# Side-chain replacements in a minibinder against a putative nickel-responsive regulator

The target is a putative nickel-responsive regulator from Euryarchaeota, possibly a single domain of it.

Target sequence: MSVISISINDELLEKLDKFLHLKGFSTRSEIFREALREYVTTEVWEEEKGPLVVTGMVISSKKSESPLNTIHHKYEHVVETTLHTHLDEKNCLEIFILKGDTKDIKEFLNELKVLSGVKAVRHALISAEV

Starting binder: QKKSKSSGSLIDILEILLEAAEIMKKNPKKKKQAIEFFKKLFKYIPKNYSSPEFQEDVLALMQVFSALMPPEDYEELKEIFKKALKN

Predicted starting complex, target first:
């Protein structure tokens, strides 16, 4: 059995304690174990060989627009469609549908997550067989 | 009771679509593009996504988006989704 320590801001911890009472968990550790189990189960898509269909979004600064275009061209074979809009003078939103091999989709998402100026990347698996 | 692999991510899909809908209300040209995007998205939903829970969640999402589109486009998307689920 392993023990780990994590730091959590006070607002998130307060929300967790409220959730503990509502859901009947006895300890914070029970919530963390359940949340981690659910995350691992949901994000373990290495068992899915493809083709996958994934939808997602990127929120980024305008300075990231050219590097984002480069990544989209690199992964053009999996980028089925995109929708781009400006949130304000400095921020952009892009929504996408990906279709292809698990490896290529994971690489695309990881390149987005590490790009300078990217503020959020979210995705959801739609289908494991298309 | 049995979850499909994609239904476990439905909350993430709803969150993405809701954030997109709020942003696209501010740009009329993007409204048409958003409708076409959702039409394409619904075509990728596989027929084995037939659980009543999934259907209810997607229909609730479509109600949130109805304010972003003309009624005829909303009814078209609703019919596309219903056809995708019947088989």
């Amino acid at each position: 059995m392993s023990v780990i320590s994590i730091s959590i801001n006070d607002e998130l911890l307060e929300k967790l304690d409220k959730f503990l009472h509502l859901k009947g968990f006895s300890t914070r550790s029970e919530i963390f174990r359940e949340a981690l189990r659910e995350y691992v189960t949901t994000e373990v898509w290495e068992e899915e060989k493809g083709p996958l269909v994934v939808t997602g979004m990127v929120i980024s600064s305008k300075k990231s627009e050219s590097p984002l275009n480069t990544i989209h061209h690199k992964y053009e074979h999996v980028v089925e469609t995109t929708l781009h809009t400006h949130l304000d003078e400095k921020n952009c939103l892009e929504i996408f549908i990906l279709k292809g091999d698990t490896k290529d989709i994971k690489e695309f998402l990881n390149e987005l997550k590490v790009l300078s100026g990217v503020k959020a990347v979210r995705h959801a698996l739609i289908s494991a067989e298309v | 009771q049995k979850k499909s692999k994609s239904s476990g991510s439905l909350i993430d899909i709803l969150e993405i679509l809701l954030e997109a809908a709020e942003i696209m209300k501010k740009n009329p040209k993007k409204k048409k593009q958003a409708i076409e995007f959702f039409k394409k998205l619904f075509k990728y939903i596989p027929k084995n996504y037939s659980s009543p829970e999934f259907q209810e969640d997607v229909l609730a999402l479509m109600q949130v988006f109805s304010a972003l589109m003309p009624p005829e486009d909303y009814e078209e998307l609703k019919e596309i989704f219903k056809k995708a689920l019947k088989n």

All structures and binding effects here are model predictions, and experiments might show otherwise.

## 1. K30A+K40Y

The binder's loop residue K30 hydrogen-bonds to the backbone of target H84, while K40, in helix 2, rests against target T81. Carrying K30A+K40Y, the binder forms a predicted interaction far weaker than that of the running best, the starting design. No reliable pose emerges. Alanine cannot supply the side-chain hydrogen bond and tyrosine may fit poorly beside T81, but either could be responsible.

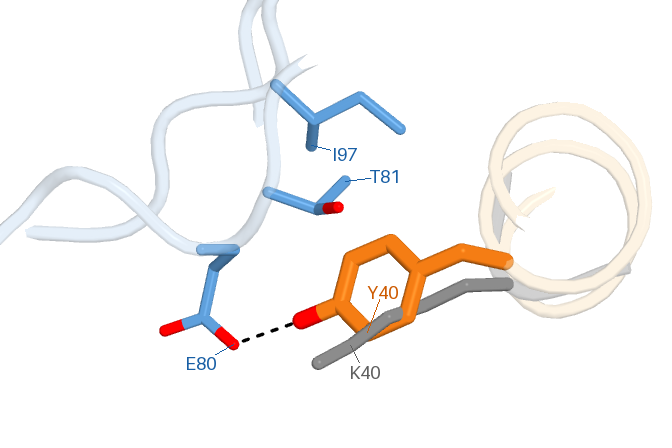
K40Y near target E80, T81 and I97, with the old side chain gray, the new one orange and target residues blue. The close-ups each come from a single predicted structure, whose polar contacts are dashed; the text goes by what most predictions agree on, which may be fewer bonds.

## 2. I13L+Y49H

Binder I13, in helix 1, grazes target T55 and A124, and loop residue Y49 grazes target I126. The variant's predicted grip neither tightens nor loosens appreciably, so the running best stands. In a shifted pose, L13 packs against A124 and H49 has no lasting contact. Leucine preserves hydrophobic bulk, and Y49 probably had little to lose.

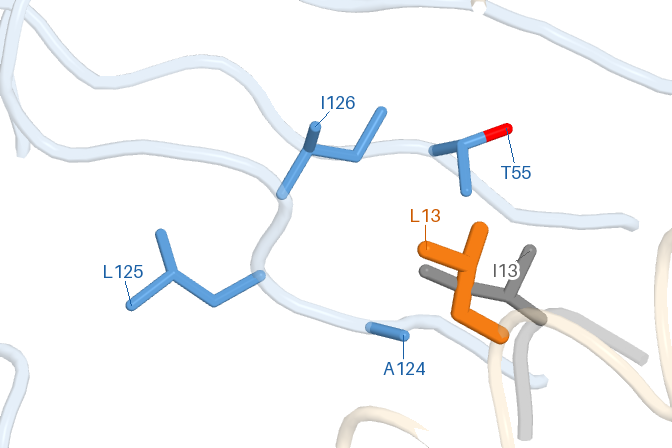
I13L beside target T55, A124, L125 and I126.

## 3. L41N+Y49L

In binder helix 2, L41 lies against target strand residues T55, I97 and I126, while Y49 only brushes I126. With L41N+Y49L, this binder is predicted to grip far worse, and its placement becomes uncertain. Asparagine's polar amide in a largely hydrophobic patch is the likelier cause, though the pairing prevents proof.

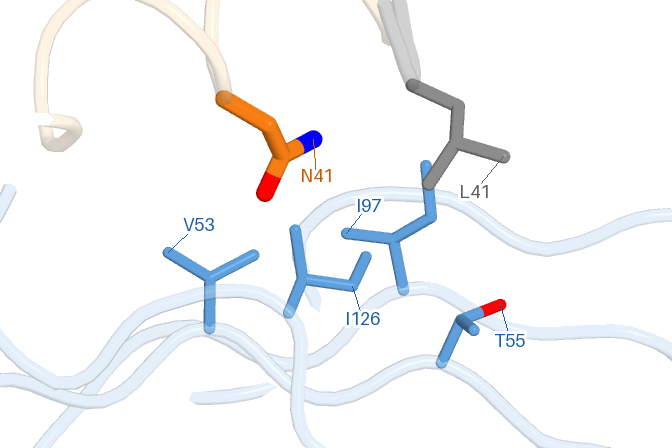
L41N, laid onto the earlier pose, with target V53, T55, I97 and I126.

## 4. Y44S

Binder Y44, also in helix 2, contacts target V53, E80, I97 and K99 and hydrogen-bonds to E80. The Y44S replacement compromises predicted affinity, leaving no dependable pose. Serine keeps a hydroxyl but probably can neither reach E80 nor cover the surface under the ring.

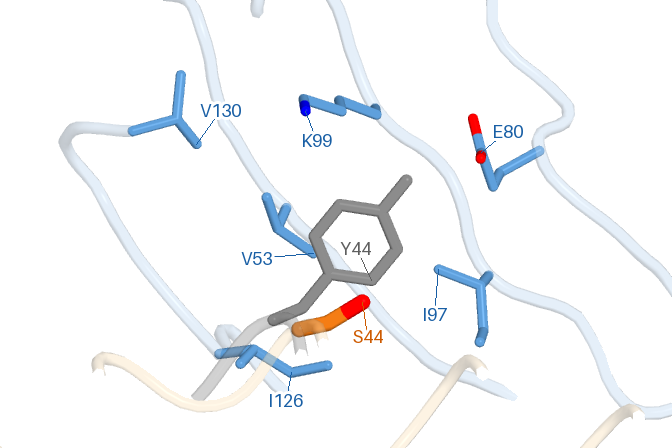
Y44S among target V53, E80, I97, K99, I126 and V130.

## 5. M24F

M24, in binder helix 1, sits against target L83. Computed ranking places M24F above the running best, and it is carried forward. F24 contacts both L83 and T85, and as the pose shifts, binder I13 settles onto target T55 and G56. A broad, rigid ring may cover this strand better than flexible methionine does.

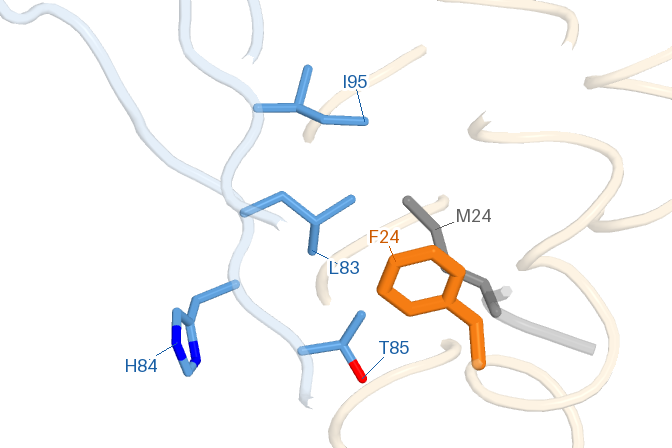
M24F beside target L83, H84, T85 and I95.

## 6. F37A+Y44F

Binder F37, in helix 2, packs against target T81, L83, I95, F96 and I97. Y44 lies on target V53, I97 and K99 and hydrogen-bonds to E80. Carrying F37A+Y44F, the binder forms a much weaker predicted interaction than the running best, with no trustworthy pose. One replacement removes a well-packed ring and the other a hydrogen-bonding hydroxyl, and their costs cannot be separated.

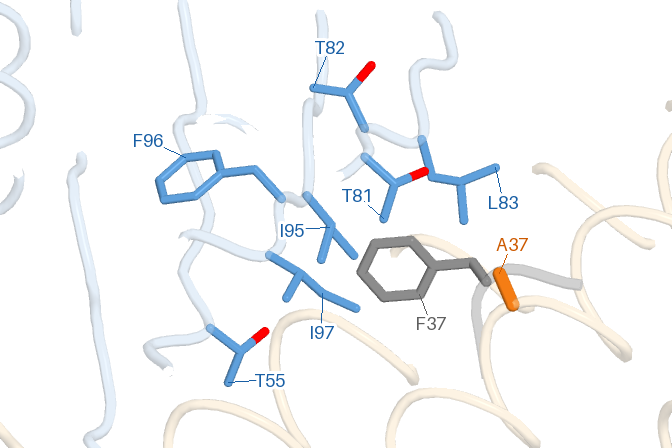
F37A, laid onto the earlier pose, with target T55, T81, T82, L83, I95, F96 and I97.

## 7. G8A

G8, in the binder's N-terminal loop, has no lasting target contact. The modelled grip of the G8A variant loosens. A8 makes no steady contact either, but the pose moves and binder S9 loses its packing against target A124. The loop may need a backbone shape that glycine adopts more easily.

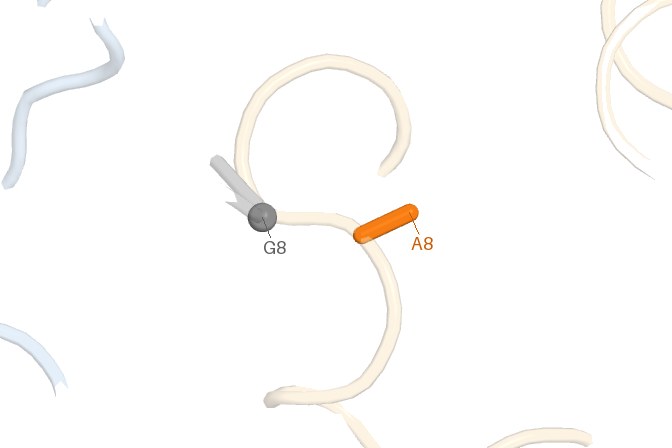
G8A, with no target residue near enough to draw.

## 8. Y44I

Binder Y44 spans target V53, I97 and K99, its hydroxyl bonded to E80. With Y44I, this binder is expected to grip far worse, and no convincing pose is found. Hydrophobicity alone seems insufficient: like serine, isoleucine lacks tyrosine's flat ring and its reach to E80.

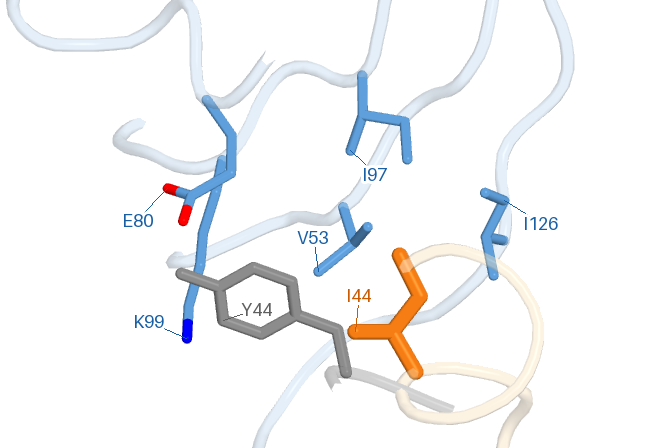
Y44I among target V53, E80, I97, K99 and I126.

## 9. Q1N+K3Y

Binder Q1 and K3, at the N-terminal tip, make no steady target contact. The Q1N+K3Y pair boosts predicted affinity and joins M24F in the running best. The pose shifts, with Y3 packing against target A120 and N1 remaining free. The ring may give the tail a foothold, although neither replacement is tested alone.

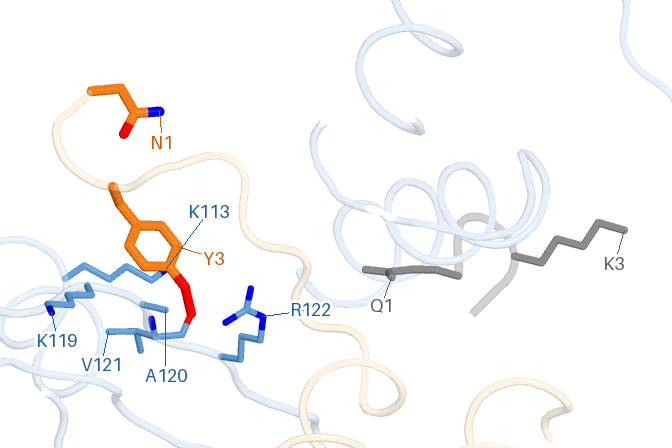
K3Y and Q1N, with the old binder laid onto the new pose, near target K113, K119, A120, V121 and R122.

## 10. L10K+D57R

L10, in binder helix 1, rests on target A124, while D57, in helix 3, has no steady contact. Computed ranking puts L10K+D57R below the running best. Neither new side chain engages the target. In the altered pose, binder I13 trades target R122 for A124 and I126, and binder E19 gains a salt bridge to R122. Binder I16 and P46 lose target L93 and S127, respectively. Exchanging a hydrophobic contact for a charge may unsettle helix 1, but D57R could also contribute.

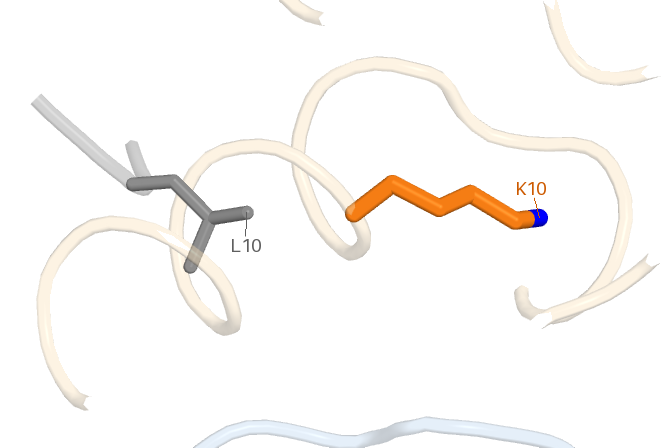
L10K, with the old binder laid onto the new pose and no target residue near enough to draw.

## 11. S9A+E53A

Binder loop residue S9 and helix 3 residue E53 each graze target R37. Carrying S9A+E53A, the binder forms a weaker predicted interaction than the running best. The pose moves: A9 brushes target H123, A53 has no lasting contact, and binder P46 leaves target S127. Losing polar groups near an arginine might matter, but such faint contacts explain little.

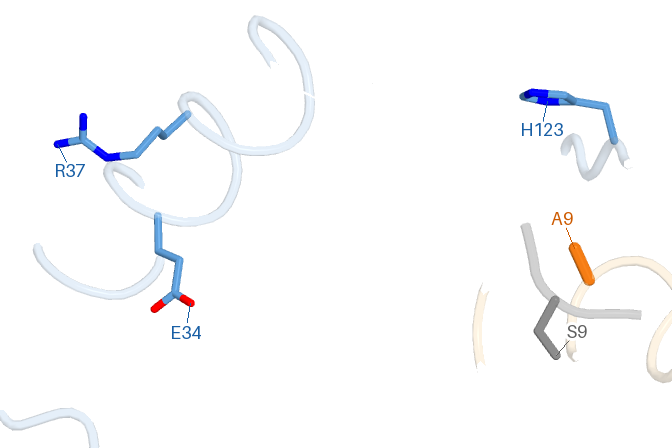
S9A near target E34, R37 and H123.

## 12. S7H+Y44E

Binder loop residue S7 has no steady contact, whereas Y44 covers target V53, I97 and K99 and hydrogen-bonds to E80. The predicted grip of the S7H+Y44E variant loosens sharply. In a shifted pose, H7 grazes target T42, W45, H123 and A124. E44 still touches V53 and forms a salt bridge with K99, but loses I97 and the E80 bond. Binder K40 also loses I97 and its salt bridge to E80. An added salt bridge seems poor compensation for the ring, particularly with a negative charge near E80, though S7H may share the cost.

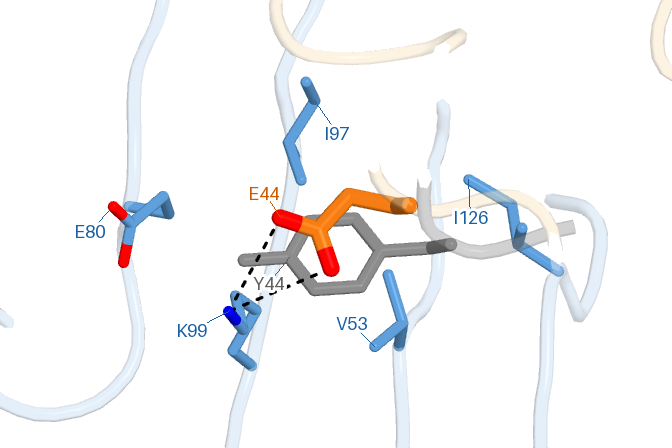
Y44E among target V53, E80, I97, K99 and I126.

## 13. F37V

Binder F37 nestles against target T81, L83, I95, F96 and I97. With F37V, this binder is predicted to grip much worse. V37 only skims T81, L83, I95 and I97, and the shifted pose separates binder I16 from target L93. Valine appears too small for the space the ring fills.

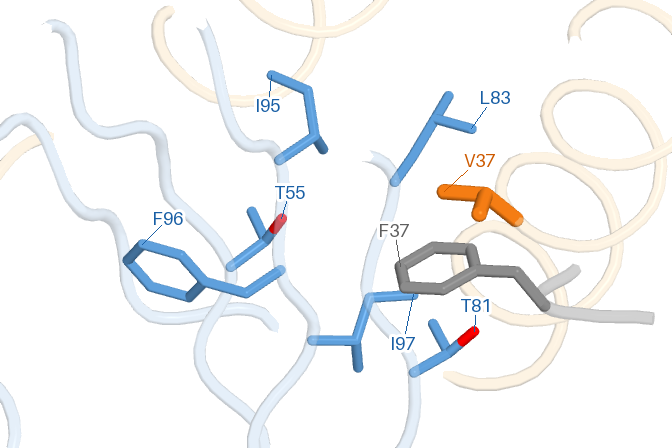
F37V among target T55, T81, L83, I95, F96 and I97.

## 14. K2Q+F37W

K2, in the binder's tail, makes no steady contact, while F37 occupies the same patch from target T81 and L83 to I95, F96 and I97. The K2Q+F37W pair severely compromises predicted affinity. The pose shifts, Q2 stays free, and W37 keeps most of the patch but exchanges L83 for T82. K2Q is not isolated, but taken with the smaller replacements, this suggests a site closely matched to phenylalanine's size and shape.

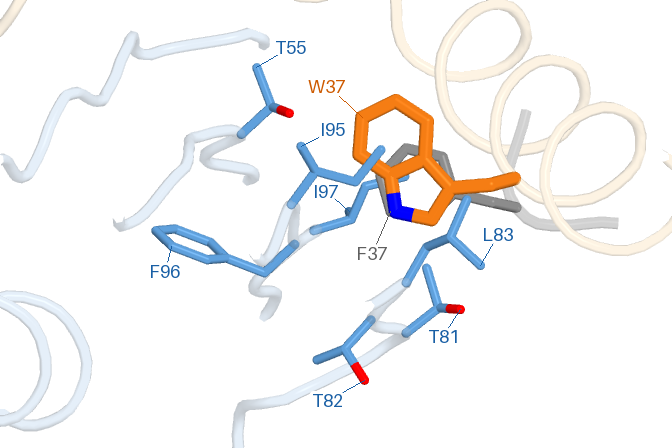
F37W among target T55, T81, T82, L83, I95, F96 and I97.

## 15. E15D+A34L

E15, in binder helix 1, has no steady contact in the running best, and A34, in helix 2, just reaches target L83. Computed ranking places E15D+A34L above the running best, and both replacements are kept. L34 packs against L83, while D15 stays free. As the pose shifts, binder S6 gains hydrogen bonds to target K113 and H123, including a backbone-to-backbone bond with H123. Meanwhile, binder I16 loses target L93, F37 loses L83, and K40 loses its salt bridge to E80. Leucine's longer hydrophobic reach and the anchored tail plausibly outweigh these losses, but neither replacement can be credited alone.

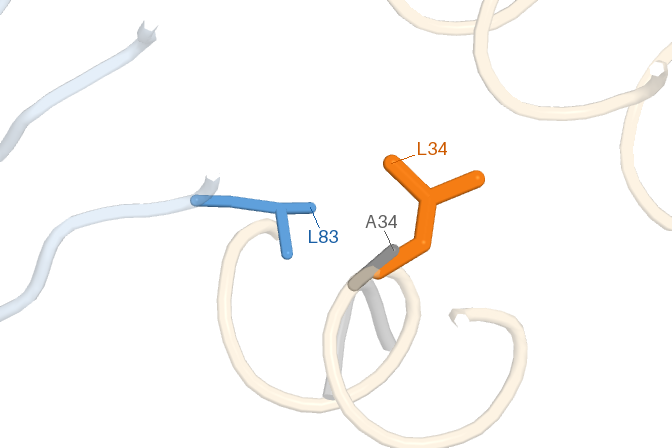
A34L beside target L83.

## 16. I45L

Binder I45, in the loop after helix 2, lightly touches target I126. Carrying I45L, the binder forms a far weaker predicted interaction than the running best. L45 grazes I126 much as before, yet binder S6 loses its hydrogen bonds to target K113 and H123. The local contact does not explain this. Altered branching might disturb packing within the binder and so affect the tail.

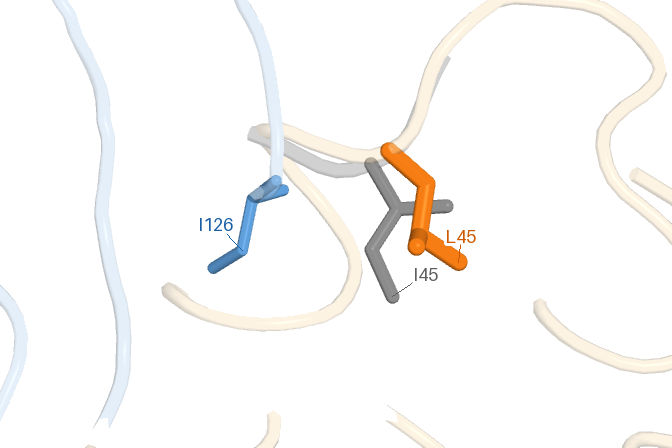
I45L beside target I126.

## What the predictions favor

The overall best is design 15, carrying Q1N+K3Y+E15D+M24F+A34L. It ranks far above the starting design in predicted binding, and its interface is modelled with confidence.

Final binder: NKYSKSSGSLIDILDILLEAAEIFKKNPKKKKQLIEFFKKLFKYIPKNYSSPEFQEDVLALMQVFSALMPPEDYEELKEIFKKALKN

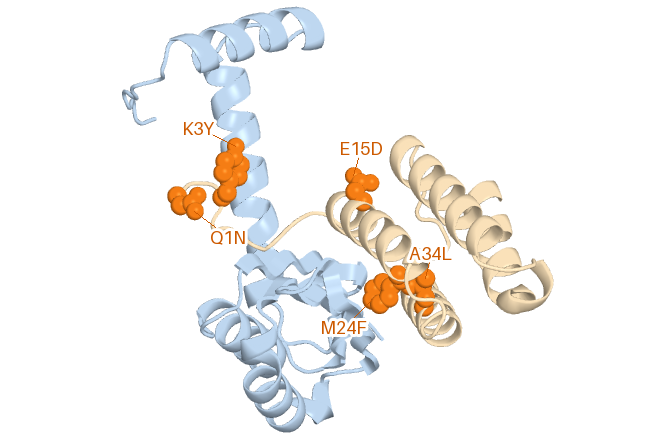
The final complex, with the target pale blue, the binder pale orange and side chains that differ from the start as orange spheres.

The predictions favor a well-fitted hydrophobic face against the target's strands, with binder helix 2 at its center. Position 37 prefers phenylalanine against target T81, I95, F96 and I97. Position 44 prefers tyrosine, covering target V53, I97, K99 and I126 while hydrogen-bonding to E80. These preferences rest partly on single replacements, whereas the case for leucine at 41, over target T55 and I126, comes from a paired one.

Around target L83 and T85, added bulk is favored: phenylalanine at binder 24 and, less certainly, leucine at 34. Binder I13, I16, L17 and I23 extend the hydrophobic face along helix 1. At the edges, binder K30 hydrogen-bonds to the backbone of target H84, and S6 and G8 form backbone bonds with target H123. Y3 belongs to a favorable pair, but its contact with target A120 is not evident in the final complex.

The predictions argue against resizing binder F37, replacing Y44 with a small, aliphatic or acidic residue, and probably against a polar group at 41 or a charge at 10. They also favor keeping G8 and I45, where even conservative replacements weaken modelled binding despite little direct side-chain contact with the target.